# A nanobody against a VapC family toxin

The target is a VapC family toxin from a type II toxin-antitoxin system of Candidatus Woesearchaeota.

Target sequence: MRYFFDTYALVEIAEGSLSYEKYLESDAVTLKDNLAELYYFLLKKYDDKTADFFLDKFSKIAVELPITFIAKAMIFKHNHTKTRFSYIDCLGYIYSLENKRIFLTGDRAFEGMENVELVR

Starting nanobody: QVQLQESGGGLVQAGGSLRLSCAASAALSSFGRMGWYRQAPGKERAAAAAAFDDGSTYAADSVKGRFTISRDNAKNTVYLQMNSLKPEDTAVYYCAAASRRSLGGFYWGQGTQVTVSS

The site is mostly helical, taking in target residues I13 to G16 and a stretch from K45 to I61 rich in aromatics and lysines. Nanobody numbering is sequential along the chain. Every structure here is a computer model, and every effect on binding is predicted from those models rather than measured.

Mutations are always in the binder. Each variant is compared with the baseline, the best design up to that point.

## CDR3 along the target's helices

Q: Binder F106, in CDR3, rests against target T50 and F54 and shares a backbone hydrogen bond with A14. What does F106I do?

A: Predicted affinity is lower. Isoleucine keeps the bond and the F54 contact but loses T50, probably because it cannot span the surface that the ring covers.

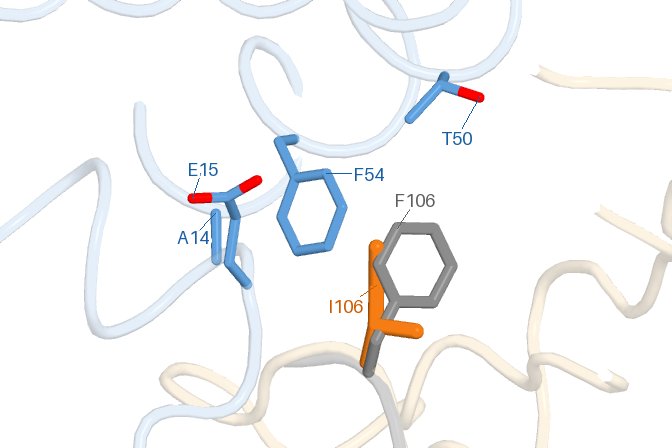
F106I near target A14, E15, T50 and F54, with the old side chain gray, the new one orange and target residues blue. Each close-up shows one of several predicted models, with close polar atoms joined by dashes; the text follows the consensus of the predictions, so the two can differ.

Q: Binder S99, also in CDR3, makes a backbone hydrogen bond with target K57. What if S99T is paired with F106D, replacing that same ring?

A: The variant is expected to be a much weaker binder and has no reliable placement. A charge beside target F54 is a plausible cause, though S99T may contribute.

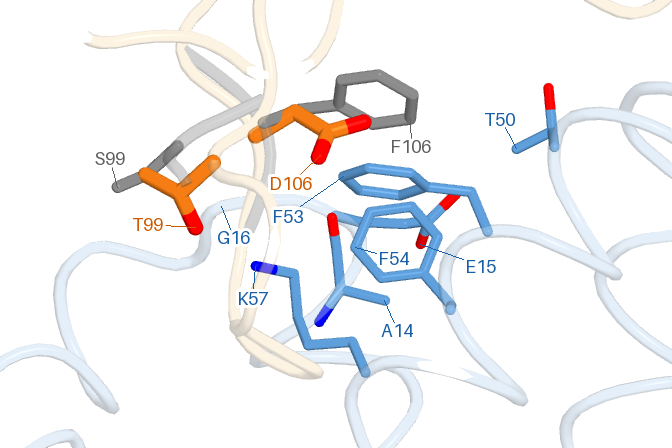
F106D and S99T, laid onto the baseline pose, near target A14, T50, F54 and K57.

Q: And S99Y with F106V, at the same K57 and T50/F54 contacts?

A: Predicted affinity is far lower, and the model cannot settle on a complex. Valine is smaller still than isoleucine and may leave a gap, but the two mutations are not separated here.

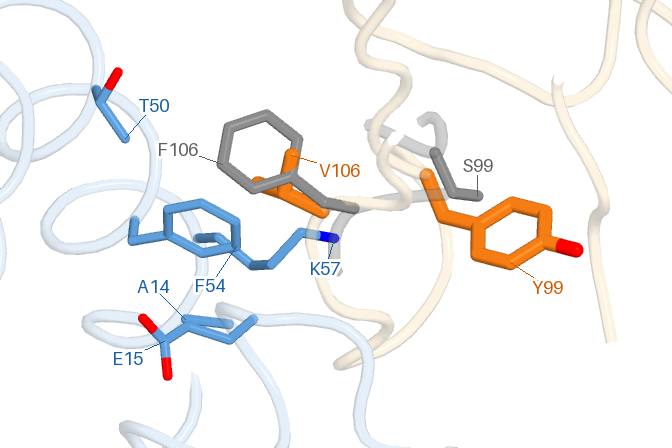
F106V and S99Y near target A14, T50, F54 and K57.

Q: Binder S102, in CDR3, only grazes target K57. What comes of S102T?

A: This is a better predicted binder, and it becomes the baseline. Threonine lies against target K60, its extra methyl group perhaps meeting the lysine's hydrocarbon stem.

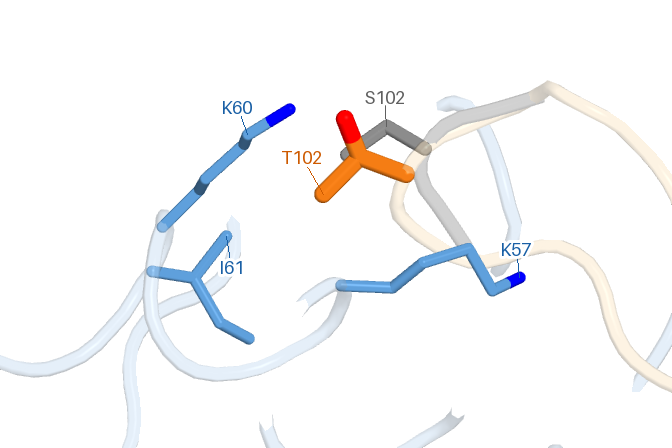
S102T near target K57, K60 and I61.

## CDR2 and CDR3 across the site

Q: In this baseline, binder Y58 in CDR2 has no lasting contact, S99 bonds to target K57, and G105 in CDR3 brushes I13, A14, F54 and K57. How do Y58V, S99G and G105D fare?

A: The variant is a much poorer predicted binder, and its pose shifts. V58 meets target D47 and K49, and both G99 and D105 make backbone bonds with K57. However, binder R101 loses its links to E25 and K57, and T102 leaves K60. Aspartate may be hard to fit into the glycine's space.

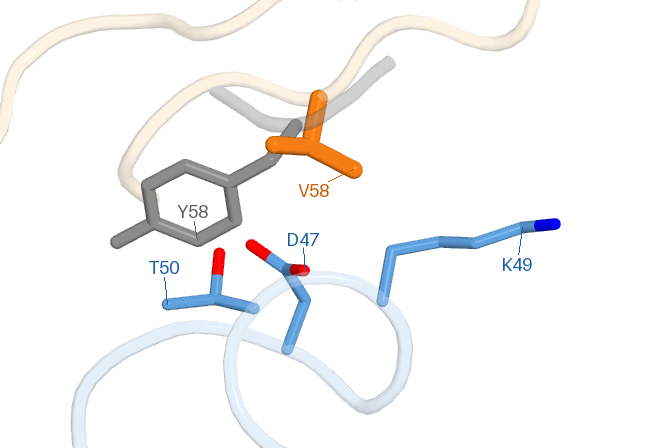
Y58V near target D47, K49 and T50, with the old binder laid onto the new pose.

Q: What about G105P and F106L, changing the glycine beside target I13 and the ring on T50 and F54?

A: Predicted affinity is much lower, with no dependable pose. Proline restricts the backbone and lacks an amide hydrogen, while leucine gives up the flat ring. Either could unseat the loop.

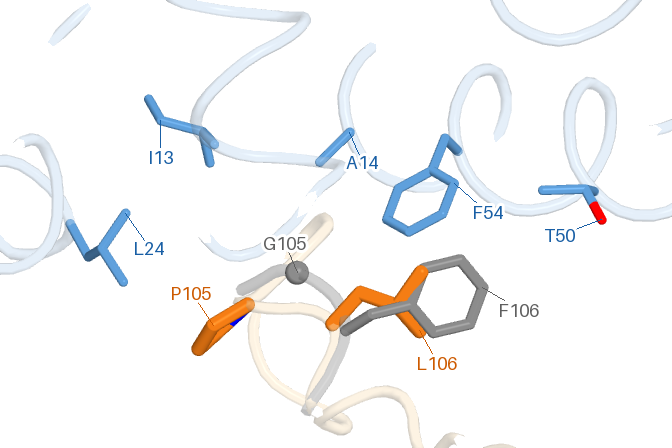
G105P and F106L, laid onto the baseline pose, near target I13, A14, T50 and F54.

Q: Binder F52, in CDR2, now has no consistent partner, and S99 still bonds to target K57. What happens with F52E and S99Y?

A: The variant is expected to be a much stronger binder, so both mutations enter the baseline. E52 merely skims target K49 and F53, and Y99 keeps the backbone bond. Elsewhere, binder R33 gains K49, R100 gains F53, and E44 forms a salt bridge with K45, while R101 loses E25 and K57 and T102 loses K60.

The mutated residues' own contacts do not explain the gain. Tyrosine is evidently acceptable at 99, which casts suspicion on F106V in the earlier pairing.

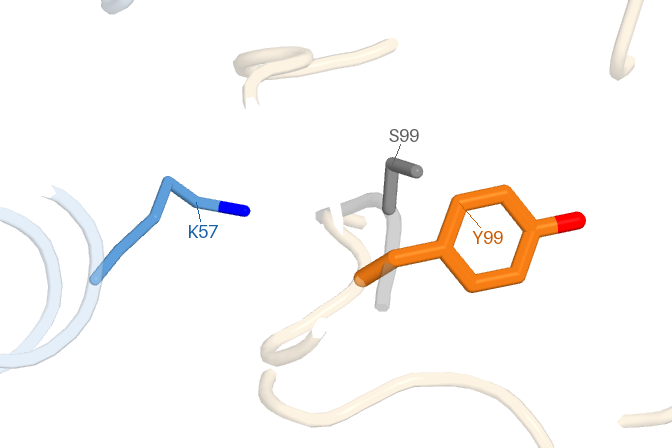
S99Y beside target K57.

Q: Binder R33, in CDR1, lies on target K49 and F53. In CDR3, R100 touches F53 and pairs with D56, while L103 nestles among F5, L24, F58 and I61. What follows from R33A, R100D and L103N?

A: Predicted affinity is far lower, and no convincing complex emerges. Each mutation is suspect: alanine removes contact surface, aspartate faces a like charge, and asparagine brings a polar group into a hydrophobic pocket.

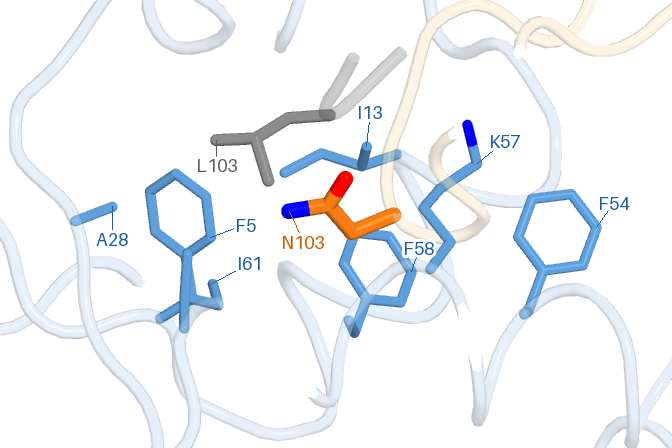
L103N, laid onto the baseline pose, near target F5, I13, F58 and I61.

Q: Binder Y99 bonds to target K57, and G105 now shares a backbone hydrogen bond with I13. How does Y99F with G105R compare?

A: It is a far poorer predicted binder whose placement is uncertain. Y99F removes only a hydroxyl, so crowding by the long arginine seems the likelier cause.

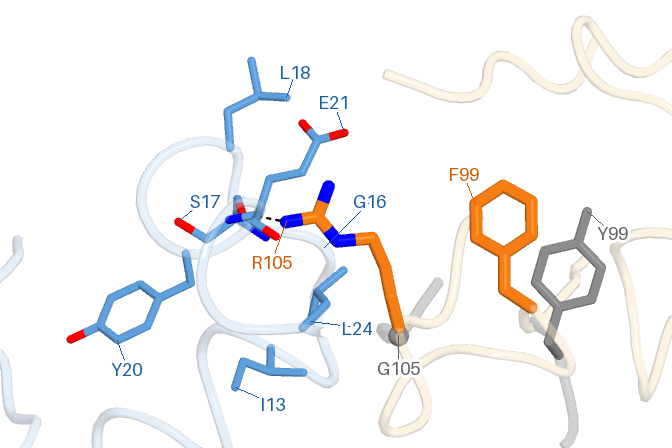
G105R and Y99F with target I13, G16, Y20, E21 and L24.

## The target surface from K49 to K57

Q: Binder R33 contacts target K49 and F53, E52 skims both, and Y99 bonds to K57. What do R33L, E52F and Y99R do?

A: Predicted affinity is higher, and all three are carried into the baseline. L33 sits on target F53, the restored F52 covers K49, T50 and F53, and R99 keeps the backbone bond. Binder S56 gains K49 and F106 gains E15 and Y46, although framework residues Y37, E44 and R45 lose contacts with T50, K45 and Y46, respectively.

Nonpolar side chains may suit the F53 surface better than charged ones, but no mutation can take the credit alone.

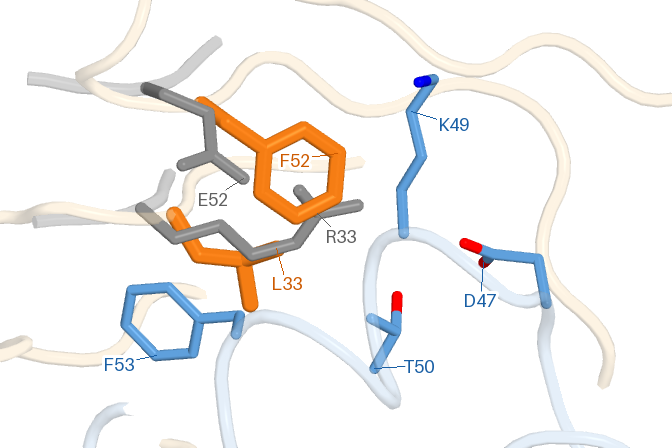
R33L and E52F near target D47, K49, T50 and F53.

Q: Binder S56, in CDR2, leans on target K49, and R99 bonds to K57. What is the effect of S56A with R99G?

A: The variant is expected to be a much weaker binder. Both contacts survive, but the pose moves. Despite some new contacts, the backbone bonds from binder G105 to target I13 and from F106 to A14 disappear. Glycine at 99 may make CDR3 too flexible, consistent with the shift in the earlier S99G variant.

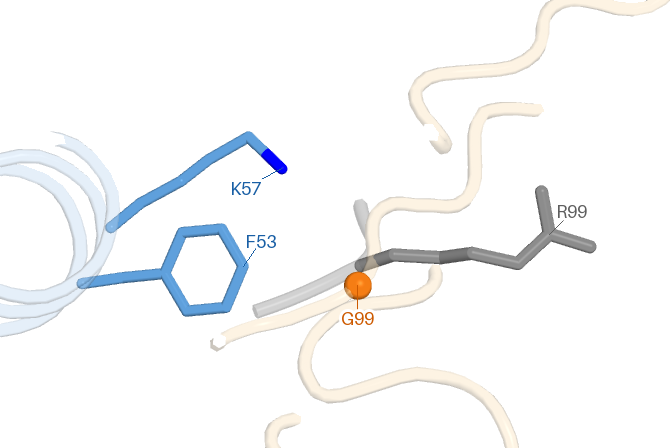
R99G near target F53 and K57.

Q: Binder S56 touches target K49, its neighbor T57 just reaches it, and F106 bonds to A14 while covering E15, Y46, T50 and F54. What about S56Y, T57L and F106H?

A: Predicted affinity is much lower, in a different pose. Y56 keeps K49 and hydrogen-bonds to D47, L57 finds no regular partner, and H106 relocates to target G16, L18 and E21. Histidine may be too polar for the phenylalanine's seat, though the CDR2 mutations could also drive the move.

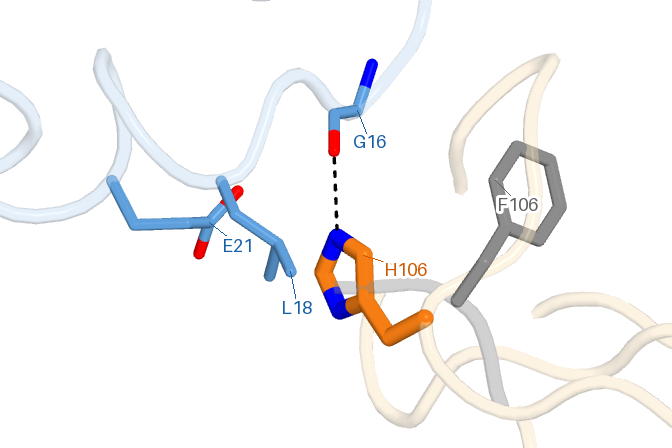
F106H near target G16, L18 and E21, with the old binder laid onto the new pose.

## Individual seats around the loops

Q: In CDR3, A98 sits against target F53, T102 now makes a backbone bond with K57, and F106 holds its seat by F54. How do A98R, T102A and F106M fare?

A: This is a much poorer predicted binder, and the model places it only doubtfully. Arginine may be too large at 98, and methionine lacks the ring at 106. T102A's share is unknown.

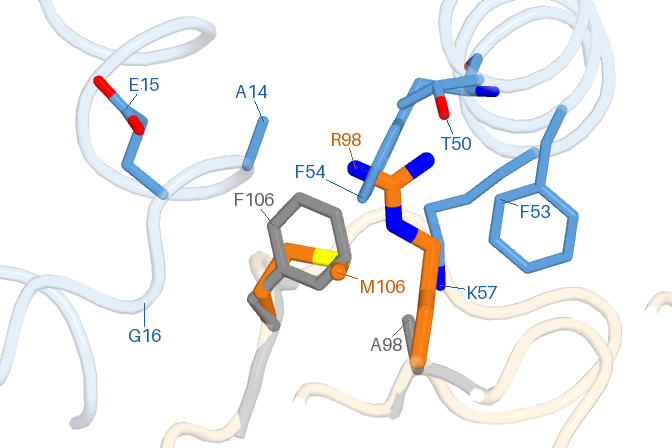
F106M and A98R, laid onto the baseline pose, near target A14, T50, F53 and F54.

Q: Suppose A98R, at the F53 contact, comes instead with L103F, changing the leucine among target L24, F58 and I61?

A: Predicted affinity is again far lower, with no trustworthy pose. The repeat makes A98R a suspect, although phenylalanine could also overfill the leucine's pocket.

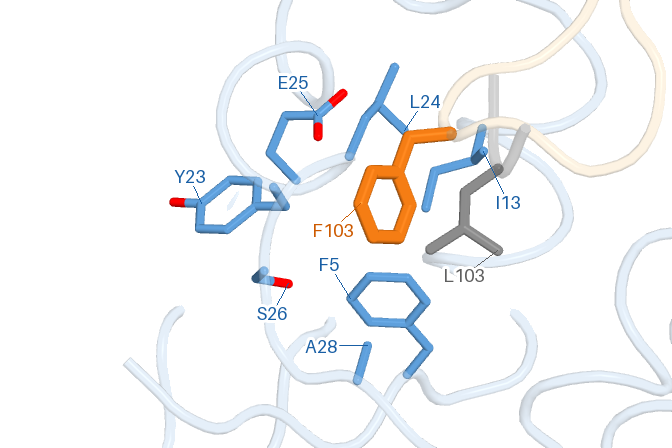
L103F, laid onto the baseline pose, near target F5, I13, L24 and A28.

Q: Binder G32, in CDR1, is at the edge of target F53, while R100 lies on F53 and pairs with D56. What do G32F and R100I bring?

A: The variant is expected to be a far weaker binder, and its position is unresolved. Isoleucine cannot make the salt bridge, and a ring at 32 may crowd the loops.

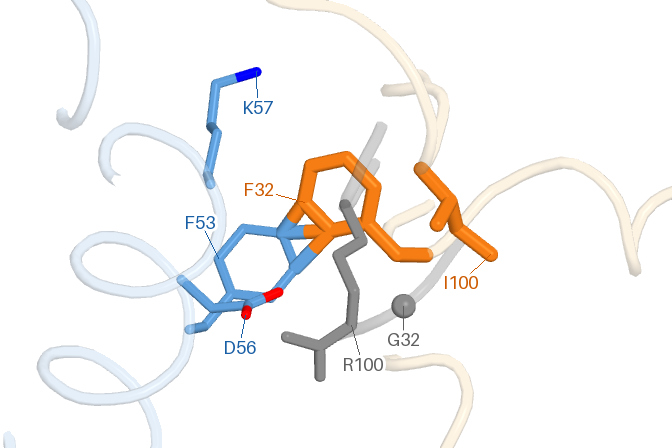
G32F and R100I near target F53, D56 and K57.

Q: Binder G105 bonds to the backbone of target I13. What does G105W do by itself?

A: Predicted affinity is much lower. Tryptophan touches target I13, G16, S17, Y20, E21 and L24, but the I13 backbone bond is gone and binder F106 loses Y46. The added surface apparently cannot repay disturbing the loop's close fit.

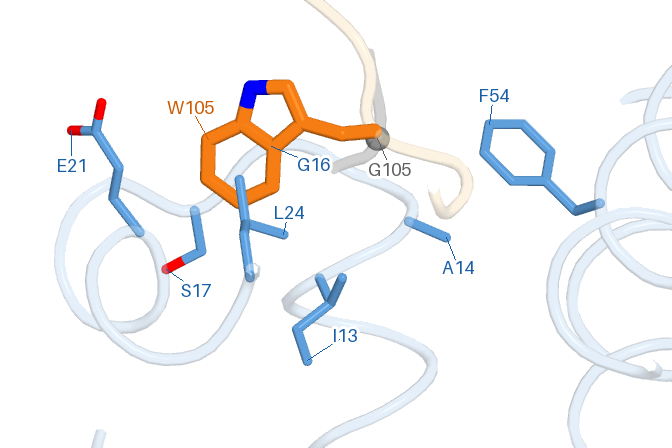
G105W near target I13, G16, S17, E21 and L24.

Q: Binder T102 makes a backbone bond with target K57. What changes with T102D?

A: Predicted affinity is about the same, so the baseline keeps threonine. Aspartate retains the bond and adds a salt bridge with K57, whose benefit may be offset by the cost of shedding water from both charges.

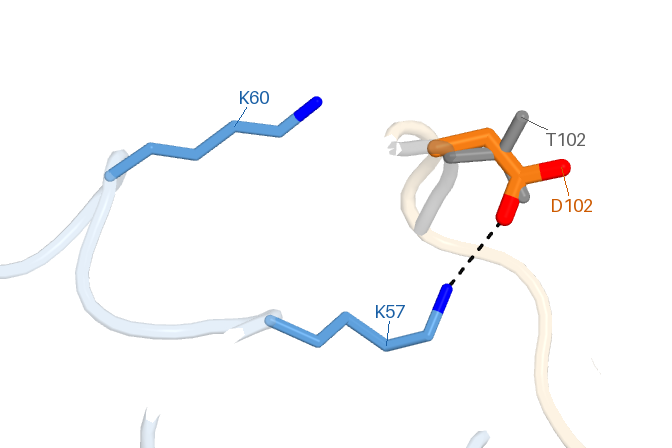
T102D near target K57 and K60.

## What this target wants

The best design carries R33L, S99R and S102T relative to the start, with F52 restored. It is a far better predicted binder than the starting nanobody, and its interface is modelled with confidence.

Final nanobody: QVQLQESGGGLVQAGGSLRLSCAASAALSSFGLMGWYRQAPGKERAAAAAAFDDGSTYAADSVKGRFTISRDNAKNTVYLQMNSLKPEDTAVYYCAAARRRTLGGFYWGQGTQVTVSS

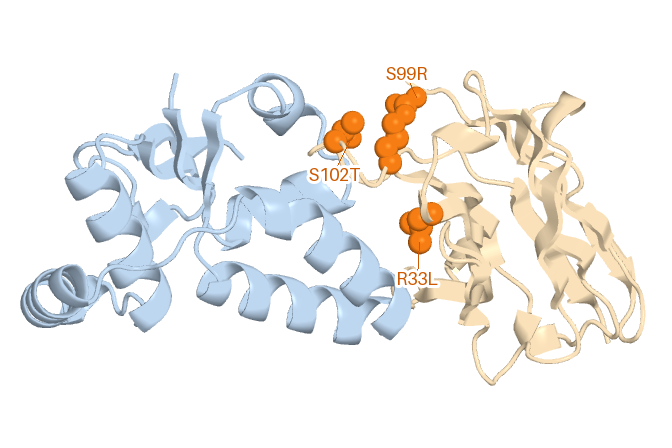
The final complex, with the target pale blue, the binder pale orange and side chains that differ from the start as orange spheres.

The predictions favor a CDR3 whose backbone lies close to the target, with binder G105 and F106 bonding to I13 and A14, and R99, T102 and G104 to K57. The clearest preferences are glycine at 105 and phenylalanine at 106. Every variant replacing either is a poorer predicted binder, and single mutations support both.

Evidence from combined mutations also favors leucine at binder 103 for target L24, F58 and I61, a small alanine at 98 against F53, and arginine at 100 opposite D56. Nonpolar L33 and F52 complete the cover over F53. Position 99 accepts serine, tyrosine or arginine, while 102 does about equally well with threonine or aspartate.

The predictions argue against bulk at 105 and smaller or polar side chains at 106, and more tentatively against glycine at 99 or arginine at 98. Extra contacts alone do not ensure higher predicted affinity, especially when they displace the backbone bonds that seat CDR3.